# Nanobody substitutions at the interface with a Ruminococcus YolD-like protein

The target was a YolD-like protein from Ruminococcus.

Target sequence: MSAYDRAAQFSSFNALEGYEDMVGEEAREVGQMETLTESEMEVLNQKINLIADVLEDGHYPVLKFTYFLNDSMKQGGSYVTMTERVRKIDVVGRKIQLFRTVGASKSYMELEMDKIKDISGDLVDFIE

Starting nanobody, numbered sequentially: QVQLVESGGGLVQAGGSLRLSCAASGIIFSNKPNAWYRQDPGKQRALVARITLTGRTNYDDSVKGRFTISRDNAKNTVHLQMNSLKPEDTAVYYCNAFVLLLNLDYWGQGTQVTVSS

Predicted complex (target, then binder):
């Protein structure tokens, strides 16, 4: 592994910006982050608790996250989906850390719990 | 409005048993972690027992083998069965439910347990 490859491996904070860069600013439509209903919050909370339980057992599930990305240039943002392996839940920081592979390097990303609309995948899909 | 209401505390002789109960309204216990904490005079609240939504349990070392946490999903209640009680178990016991998504604890008002020698 070259020194350049090792440096790319540690560029974890840019992973979310990469999703935004897939669409040019002039073409981007932005909106406001949706407010979850009480029922939707209970479902999301239950999914996150189940993820936390399996992480304590040493299992790292691969799940699809529907996540709000603030636009870097405009007020507002848009929802994106990402399918990634969960690394840990930061309860105090209210974040979920995901593994991410970008090219040949490995990195991490952190999702703010307030910006998660939904989580799906075999582990959690039975939760309605 | 969320309320947690503890019951089952009281005075008991050492070696005896008590069963604490906690009833919730305005939230559901079964889809979030629940716990019992206790507070000795002049100290911070300390975890006694915890149960997760999948039923996994954890206990403080001082109560392992003597205390059992359980949840009744149909009645939306959490219980702490306390056996072989010692004077050191004397404390105010608090029921807790934790909303991980919001990093928010709900607490009951507490129930006194007094173990006499």
């Amino acid at each position: 592994m070259s020194a350049y490859d090792r440096a790319a491996q540690f560029s974890s904070f840019n992973a979310l910006e990469g999703y935004e860069d897939m669409v040019g600013e002039e073409a981007r439509e932005v909106g406001q982050m949706e407010t979850l209903t009480e029922s939707e919050m209970e479902v999301l909370n239950q999914k996150i608790n189940l993820i936390a339980d399996v992480l304590e057992d040493g299992h790292y599930p691969v799940l699809k996250f529907t996540y709000f990305l603030n636009d870097s240039m405009k007020q507002g943002g848009s929802y994106v989906t990402m399918t990634e392996r969960v690394r840990k839940i930061d309860v105090v920081g209210r974040k979920i850390q995901l593994f991410r592979t970008v090219g040949a390097s490995k990195s991490y990303m952190e999702l703010e719990m307030d910006k998660i609309k939904d989580i799906s995948g075999d582990l959690v899909d039975f939760i309605e | 409005q969320v309320q947690l209401v503890e019951s089952g505390g009281g005075l008991v002789q050492a070696g005896g048993s008590l069963r604490l109960s906690c009833a919730a309204s305005g939230i559901i216990f079964s889809n979030k972690p629940n716990a019992w904490y206790r507070q000795d005079p002049g100290k911070q609240r300390a975890l006694v027992a915890r149960i997760t939504l999948t039923g996994r349990t954890n206990y403080d070392d001082s109560v392992k083998g003597r205390f059992t946490i359980s949840r009744d999903n149909a009645k939306n209640t959490v219980h702490l069965q306390m056996n072989s009680l010692k004077p050191e178990d004397t404390a105010v016991y608090y029921c807790n439910a934790f909303v991980l998504l919001l990093n928010l604890d709900y607490w009951g008002q507490g129930t006194q347990v007094t173990v006499s020698s």

All structures and outcomes were computed, with each effect judged by a predicted interface score and none confirmed by experiment.

## The three binding loops

The first variant, Leu101Asn + Leu102Arg, altered the nanobody's CDR3. Leu101 had rested against target Met41, Leu44, Asn45 and Met113, with backbone hydrogen bonds to Asn45 and Arg94, while Leu102 touched target Met41. The pair was predicted to be very harmful. No reliable binding mode emerged, perhaps because polar side chains suited this largely hydrophobic patch poorly.

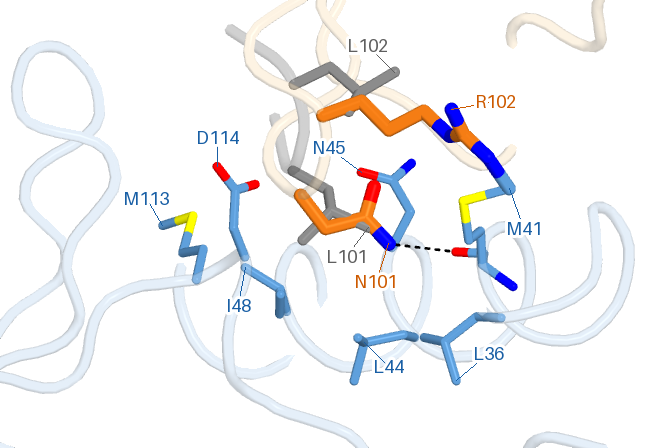
Leu101Asn + Leu102Arg near target Met41, Leu44 and Met113, with old side chains gray, new ones orange and target residues blue. Here and below, any dashes link polar atoms that lie close in one sampled model; the text counts only contacts that most of the models share.

Pro33Arg + Leu53Val replaced a CDR1 and a CDR2 residue that both lay against target Asn49. This variant ranked better and became the current lead. Arg33 formed a salt bridge with target Glu56, Val53 kept the Asn49 contact, and the backbone hydrogen bond of binder Asn31 moved from target Asn49 to Asn45. The added charge pairing was a plausible cause, although neither substitution was tested alone.

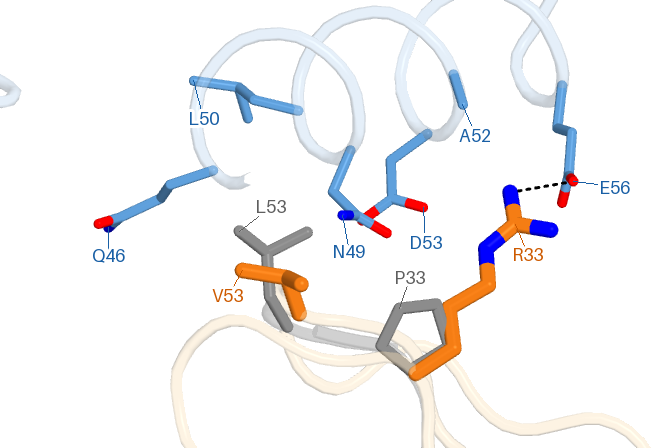
Pro33Arg + Leu53Val beside target Asn49, Asp53 and Glu56.

## CDR2 and the middle of CDR3

In Val53Ala + Val99Leu, the first valine had contacted target Asn49 and the second had only grazed target Asn45. The modelled interaction became much weaker. The complex could not be placed with confidence, so lost packing at binder position 53 and crowding at 99 remained only possible explanations.

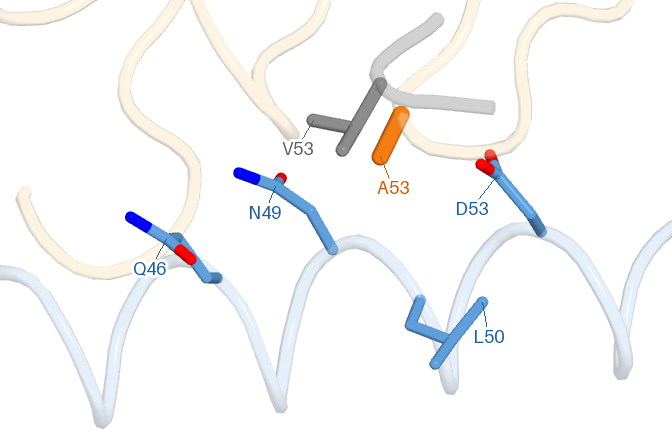
Val53Ala near target Gln46, Asn49 and Leu50.

Val53Trp + Thr54Ala changed the same Asn49 contact along with a threonine that hydrogen-bonded to target Asp53 through both backbone and side chain. The result was far inferior by the score, with no dependable docked structure. Tryptophan may have been too bulky, and alanine offered neither a hydroxyl nor much surface for packing.

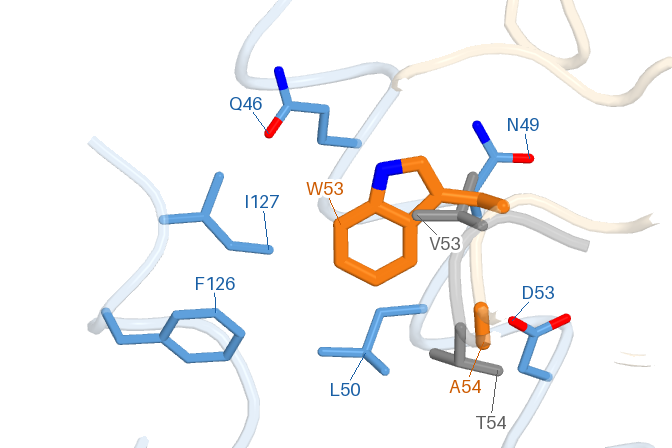
Val53Trp + Thr54Ala near target Asn49, Leu50 and Asp53.

Val99Leu + Leu100Asp altered the lightly engaged Val99 and its neighbor Leu100, which lay against target Ile48, Asn49 and Val91 and made a backbone hydrogen bond to Asn45. It ranked much worse, and its placement was uncertain. Burying a carboxylate beside nonpolar side chains would probably have been costly.

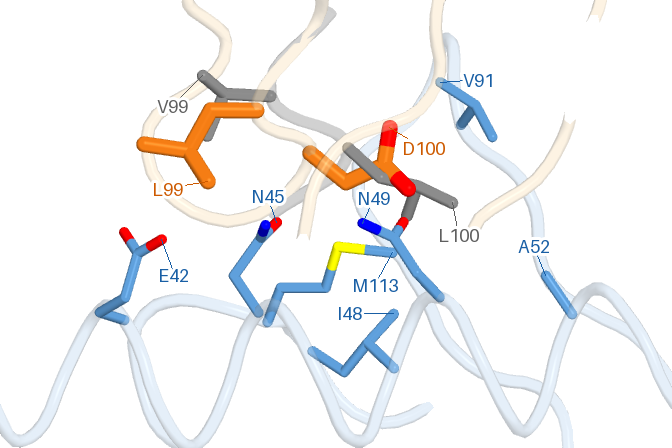
Val99Leu + Leu100Asp near target Asn45, Ile48 and Val91.

Arg50Lys + Thr52Ile involved an arginine then only marginally in contact with target Glu56 and a threonine hydrogen-bonded to target Asp53. The prediction was strongly unfavorable and gave no trustworthy arrangement of the chains. Lysine preserved the charge, but isoleucine could not replace the threonine hydroxyl, which may have mattered.

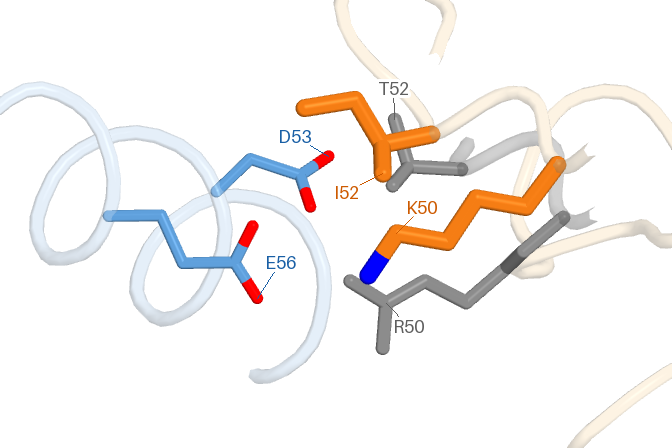
Arg50Lys + Thr52Ile facing target Asp53 and Glu56.

## Contacts along the target helix from Met41 to Glu56

Before Asn31Ser + Leu102Tyr, binder Asn31 had hydrogen-bonded to target Glu42, made a backbone hydrogen bond to Asn45 and touched Gln46, while Leu102 met target Met41. The variant ranked worse than the current lead. Ser31 retained both hydrogen bonds and Tyr102 still reached Met41, but the Gln46 contact disappeared. The shorter serine may have covered the helix less well.

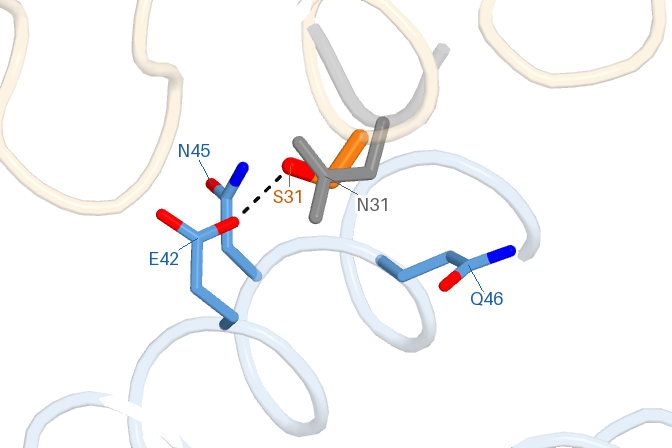
Asn31Ser beside target Glu42, Asn45 and Gln46.

Val53Ile + Val99Arg revisited the valines next to target Asn49 and Asn45. The pair was predicted to be harmless but brought no clear gain, so it was not carried forward. Ile53 touched target Gln46, Asn49 and Leu50, and Arg99 formed salt bridges with target Glu38 and Glu42. These extra contacts did not explain the unchanged ranking, though exposed salt bridges often contribute little once the cost of displacing water is paid.

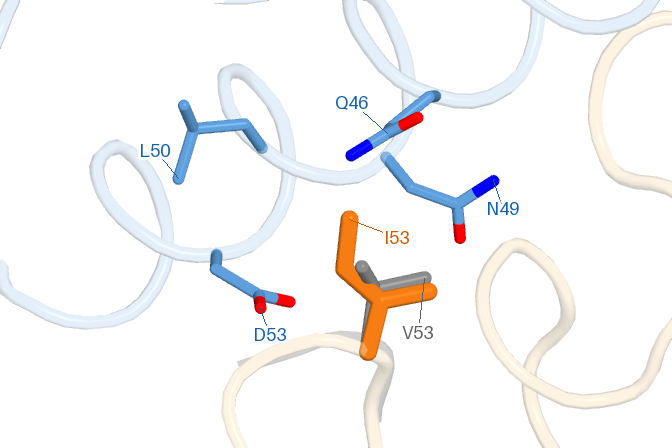
Val53Ile among target Gln46, Asn49 and Leu50.

Arg33His + Leu100Asp replaced the salt-bridge partner of target Glu56 and the leucine beside target Ile48, Asn49 and Val91. By the score it was far inferior, and no convincing complex was obtained. Histidine is shorter than arginine and mostly uncharged, while Asp100 had now appeared in both this and an earlier poor variant, consistent with a preference for a nonpolar residue there.

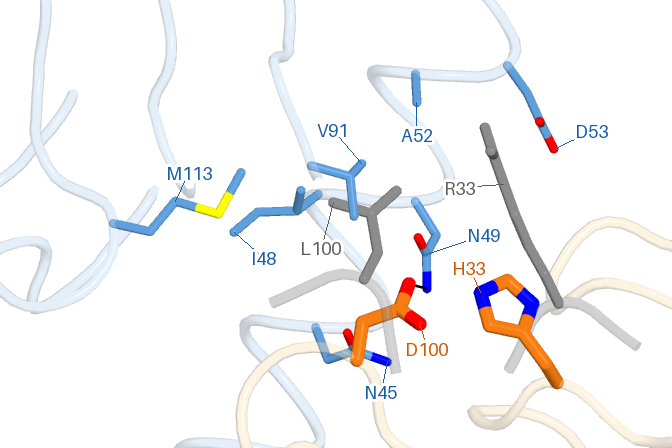
Arg33His + Leu100Asp near target Ile48, Asn49, Asp53 and Val91.

With Lys32Pro + Val99Phe, the affected residues were a lysine salt-bridged to target Glu42 and the valine at the edge of target Asn45. The modelled interaction weakened sharply, leaving the binding geometry unresolved. Proline removed a charge and may have distorted CDR1, and phenylalanine may have crowded CDR3.

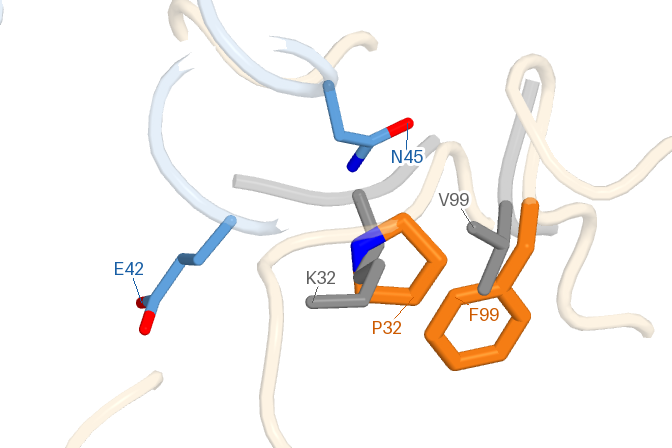
Lys32Pro + Val99Phe near target Glu42 and Asn45.

## CDR2 and the CDR3 tip

Thr54Tyr + Leu101Phe exchanged the threonine bonded to target Asp53 and the leucine seated among target Met41, Leu44, Asn45 and Met113. The combination was predicted to be helpful and became the current lead. Tyr54 hydrogen-bonded to the backbone of target Gln46 and lay against Asn49 and Leu50, while Phe101 kept the leucine's contacts and added target Ile48. Binder Arg56 gained contacts with target Asp53 and the Glu56 backbone. Broader packing apparently outweighed the losses, which included the Thr54 hydrogen bonds, the Lys32 salt bridge and the Leu100 backbone hydrogen bond.

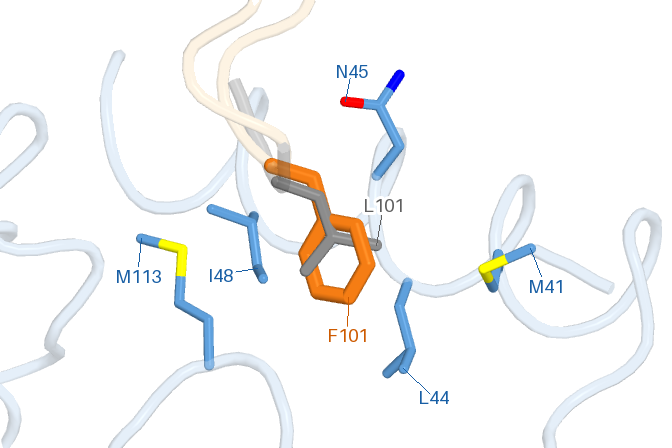
Leu101Phe among target Met41, Leu44, Ile48 and Met113.

Thr52Glu + Leu102Tyr changed the other threonine bonded to target Asp53 and a leucine that now only brushed target Arg94. It ranked far worse. Tyr102 reached target Met41, but Glu52 hardly engaged Asp53, and binder Arg33 lost its salt bridges to target Asp53 and Glu56. A new negative charge beside these carboxylates probably disrupted the polar network.

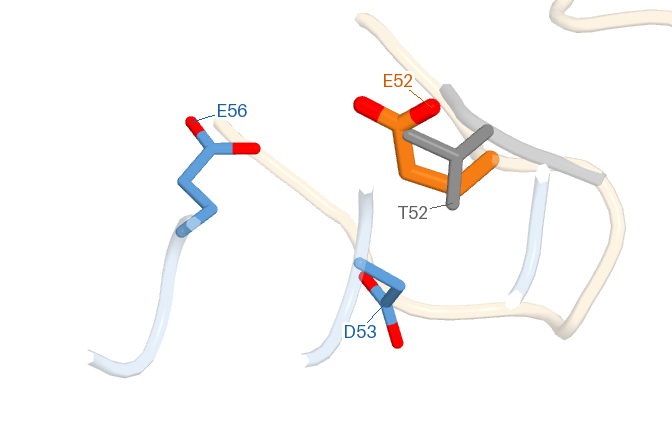
Thr52Glu opposite target Asp53 and Glu56.

Leu100Arg + Leu102Phe replaced leucines that contacted target Asn49 and, faintly, Arg94. The substitutions were predicted to be very harmful, and the nanobody had no well-defined position. As with aspartate, a charge at binder position 100 may have been poorly accommodated, although Phe102 could also have contributed.

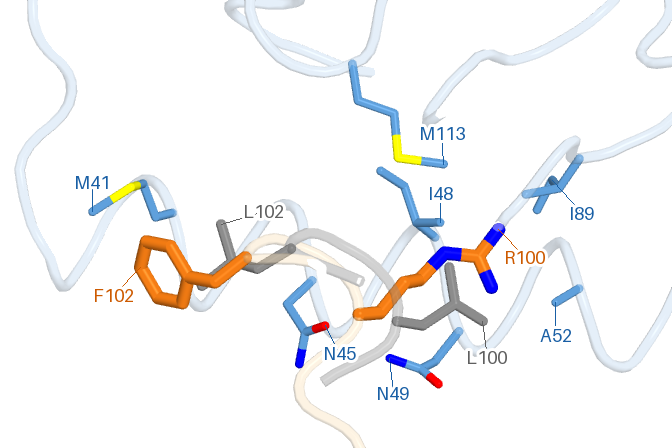
Leu100Arg + Leu102Phe, overlaid on the earlier design's pose, near target Met41, Ile48 and Asn49.

Tyr54Leu + Leu102Gln substituted the tyrosine spanning target Gln46, Asn49 and Leu50, together with the peripheral leucine near target Arg94. The modelled interaction was much weaker, with no credible docking. Leucine lacked the tyrosine's ring and hydroxyl, a likely but unseparated cause.

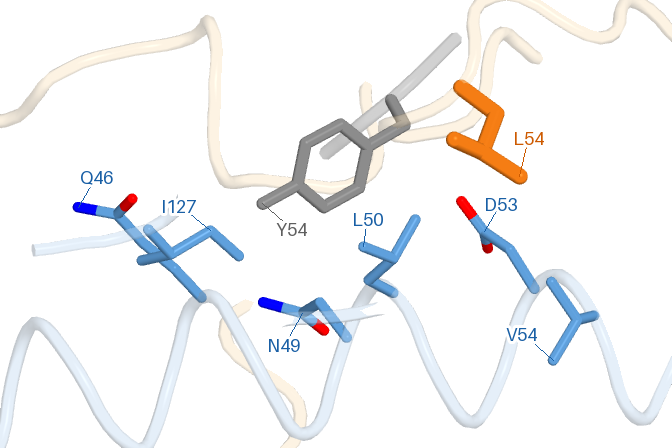
Tyr54Leu near target Gln46, Asn49 and Leu50.

Phe101Leu + Asn103His restored the original residue in the patch around target Met41 and Met113 and replaced an asparagine lying against target Val91 and Arg94. This variant was superior by the score and became the current lead. Leu101 gave up the target Ile48 contact but kept the rest. His103 touched target Val91, Val92 and Arg94 and hydrogen-bonded to the Val91 backbone. That firmer hold on the target loop may have driven the gain, and the result showed that an aromatic residue at 101 was not required.

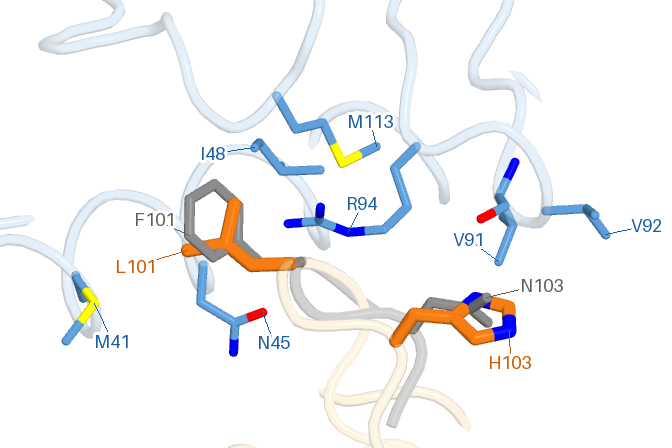
Phe101Leu + Asn103His near target Met41, Val91, Val92 and Arg94.

## CDR1 and target Glu42

Asn31Arg + Tyr54Thr altered the asparagine hydrogen-bonded to target Glu42 and Asn45 and the tyrosine against target Gln46, Asn49 and Leu50. It ranked much worse. Arg31 lost the Glu42 hydrogen bond but made others to target Gln46 and the Glu128 backbone. Thr54 returned to target Asp53, binder Lys32 regained its salt bridge, and binder Arg56 loosened its hold on target Glu56. The new polar contacts seemingly failed to compensate for those surrendered.

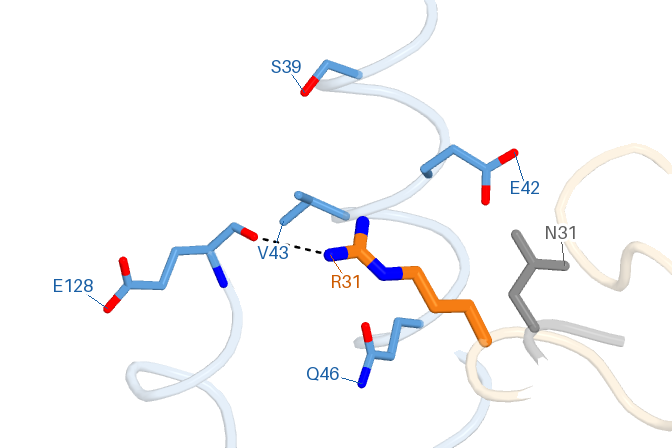
Asn31Arg near target Glu42, Gln46 and Glu128.

Asn31Arg + Val99Asn changed the same partner of target Glu42 and the valine skirting target Asn45. The variant was far inferior by the score. Asn99 remained marginal, while Arg31 touched Glu42 and kept the backbone bond to Asn45 but formed neither a hydrogen bond nor a salt bridge with Glu42. Both Arg31 variants lost that hydrogen bond, suggesting that fit mattered more here than opposite charge.

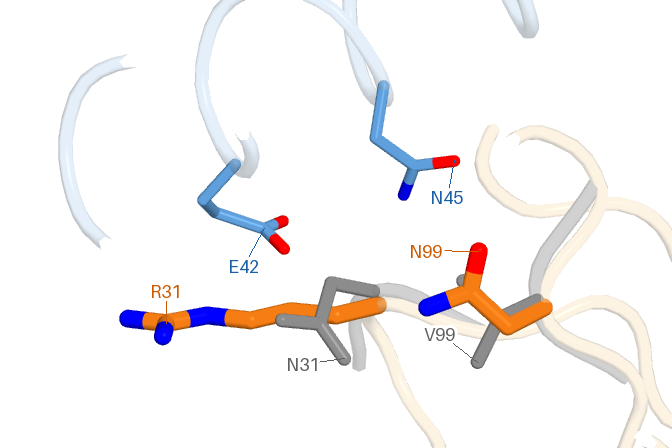
Asn31Arg + Val99Asn beside target Glu42 and Asn45.

## The complex and its interface preferences

The best design carried Pro33Arg + Leu53Val + Thr54Tyr + Asn103His. It ranked far better than the starting nanobody, and its interface was predicted with confidence.

Final sequence: QVQLVESGGGLVQAGGSLRLSCAASGIIFSNKRNAWYRQDPGKQRALVARITVYGRTNYDDSVKGRFTISRDNAKNTVHLQMNSLKPEDTAVYYCNAFVLLLHLDYWGQGTQVTVSS

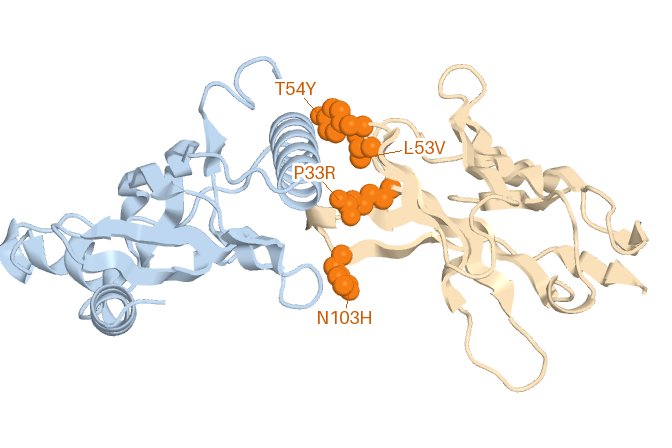
The whole final complex, with the target pale blue, the binder pale orange and side chains differing from the start as orange spheres.

The predictions favored hydrophobic CDR3 residues against the target's nonpolar surface: Leu101 at target Met41, Leu44 and Met113, Leu100 at Asn49 and Met113, and Phe98 at Val91. Phenylalanine was also accommodated at binder position 101, and His103 suited the target's Val91, Val92 and Arg94.

Along the helix, they favored binder Asn31 bonding to target Glu42, valine or isoleucine at binder position 53 beside target Asn49, and Tyr54 across target Gln46, Asn49 and Leu50. The acidic cluster of target Asp53, Glu56 and Asp57 was matched by binder Arg33, Arg50 and Arg56 and the hydroxyl of Thr52.

Because substitutions came in pairs, individual preferences remain inferences. With that limit, the predictions argued against charge at binder position 100, polar replacements at 101 and 102 together, loss of Thr52, arginine at 31, proline at 32, and very small or very bulky side chains at 53.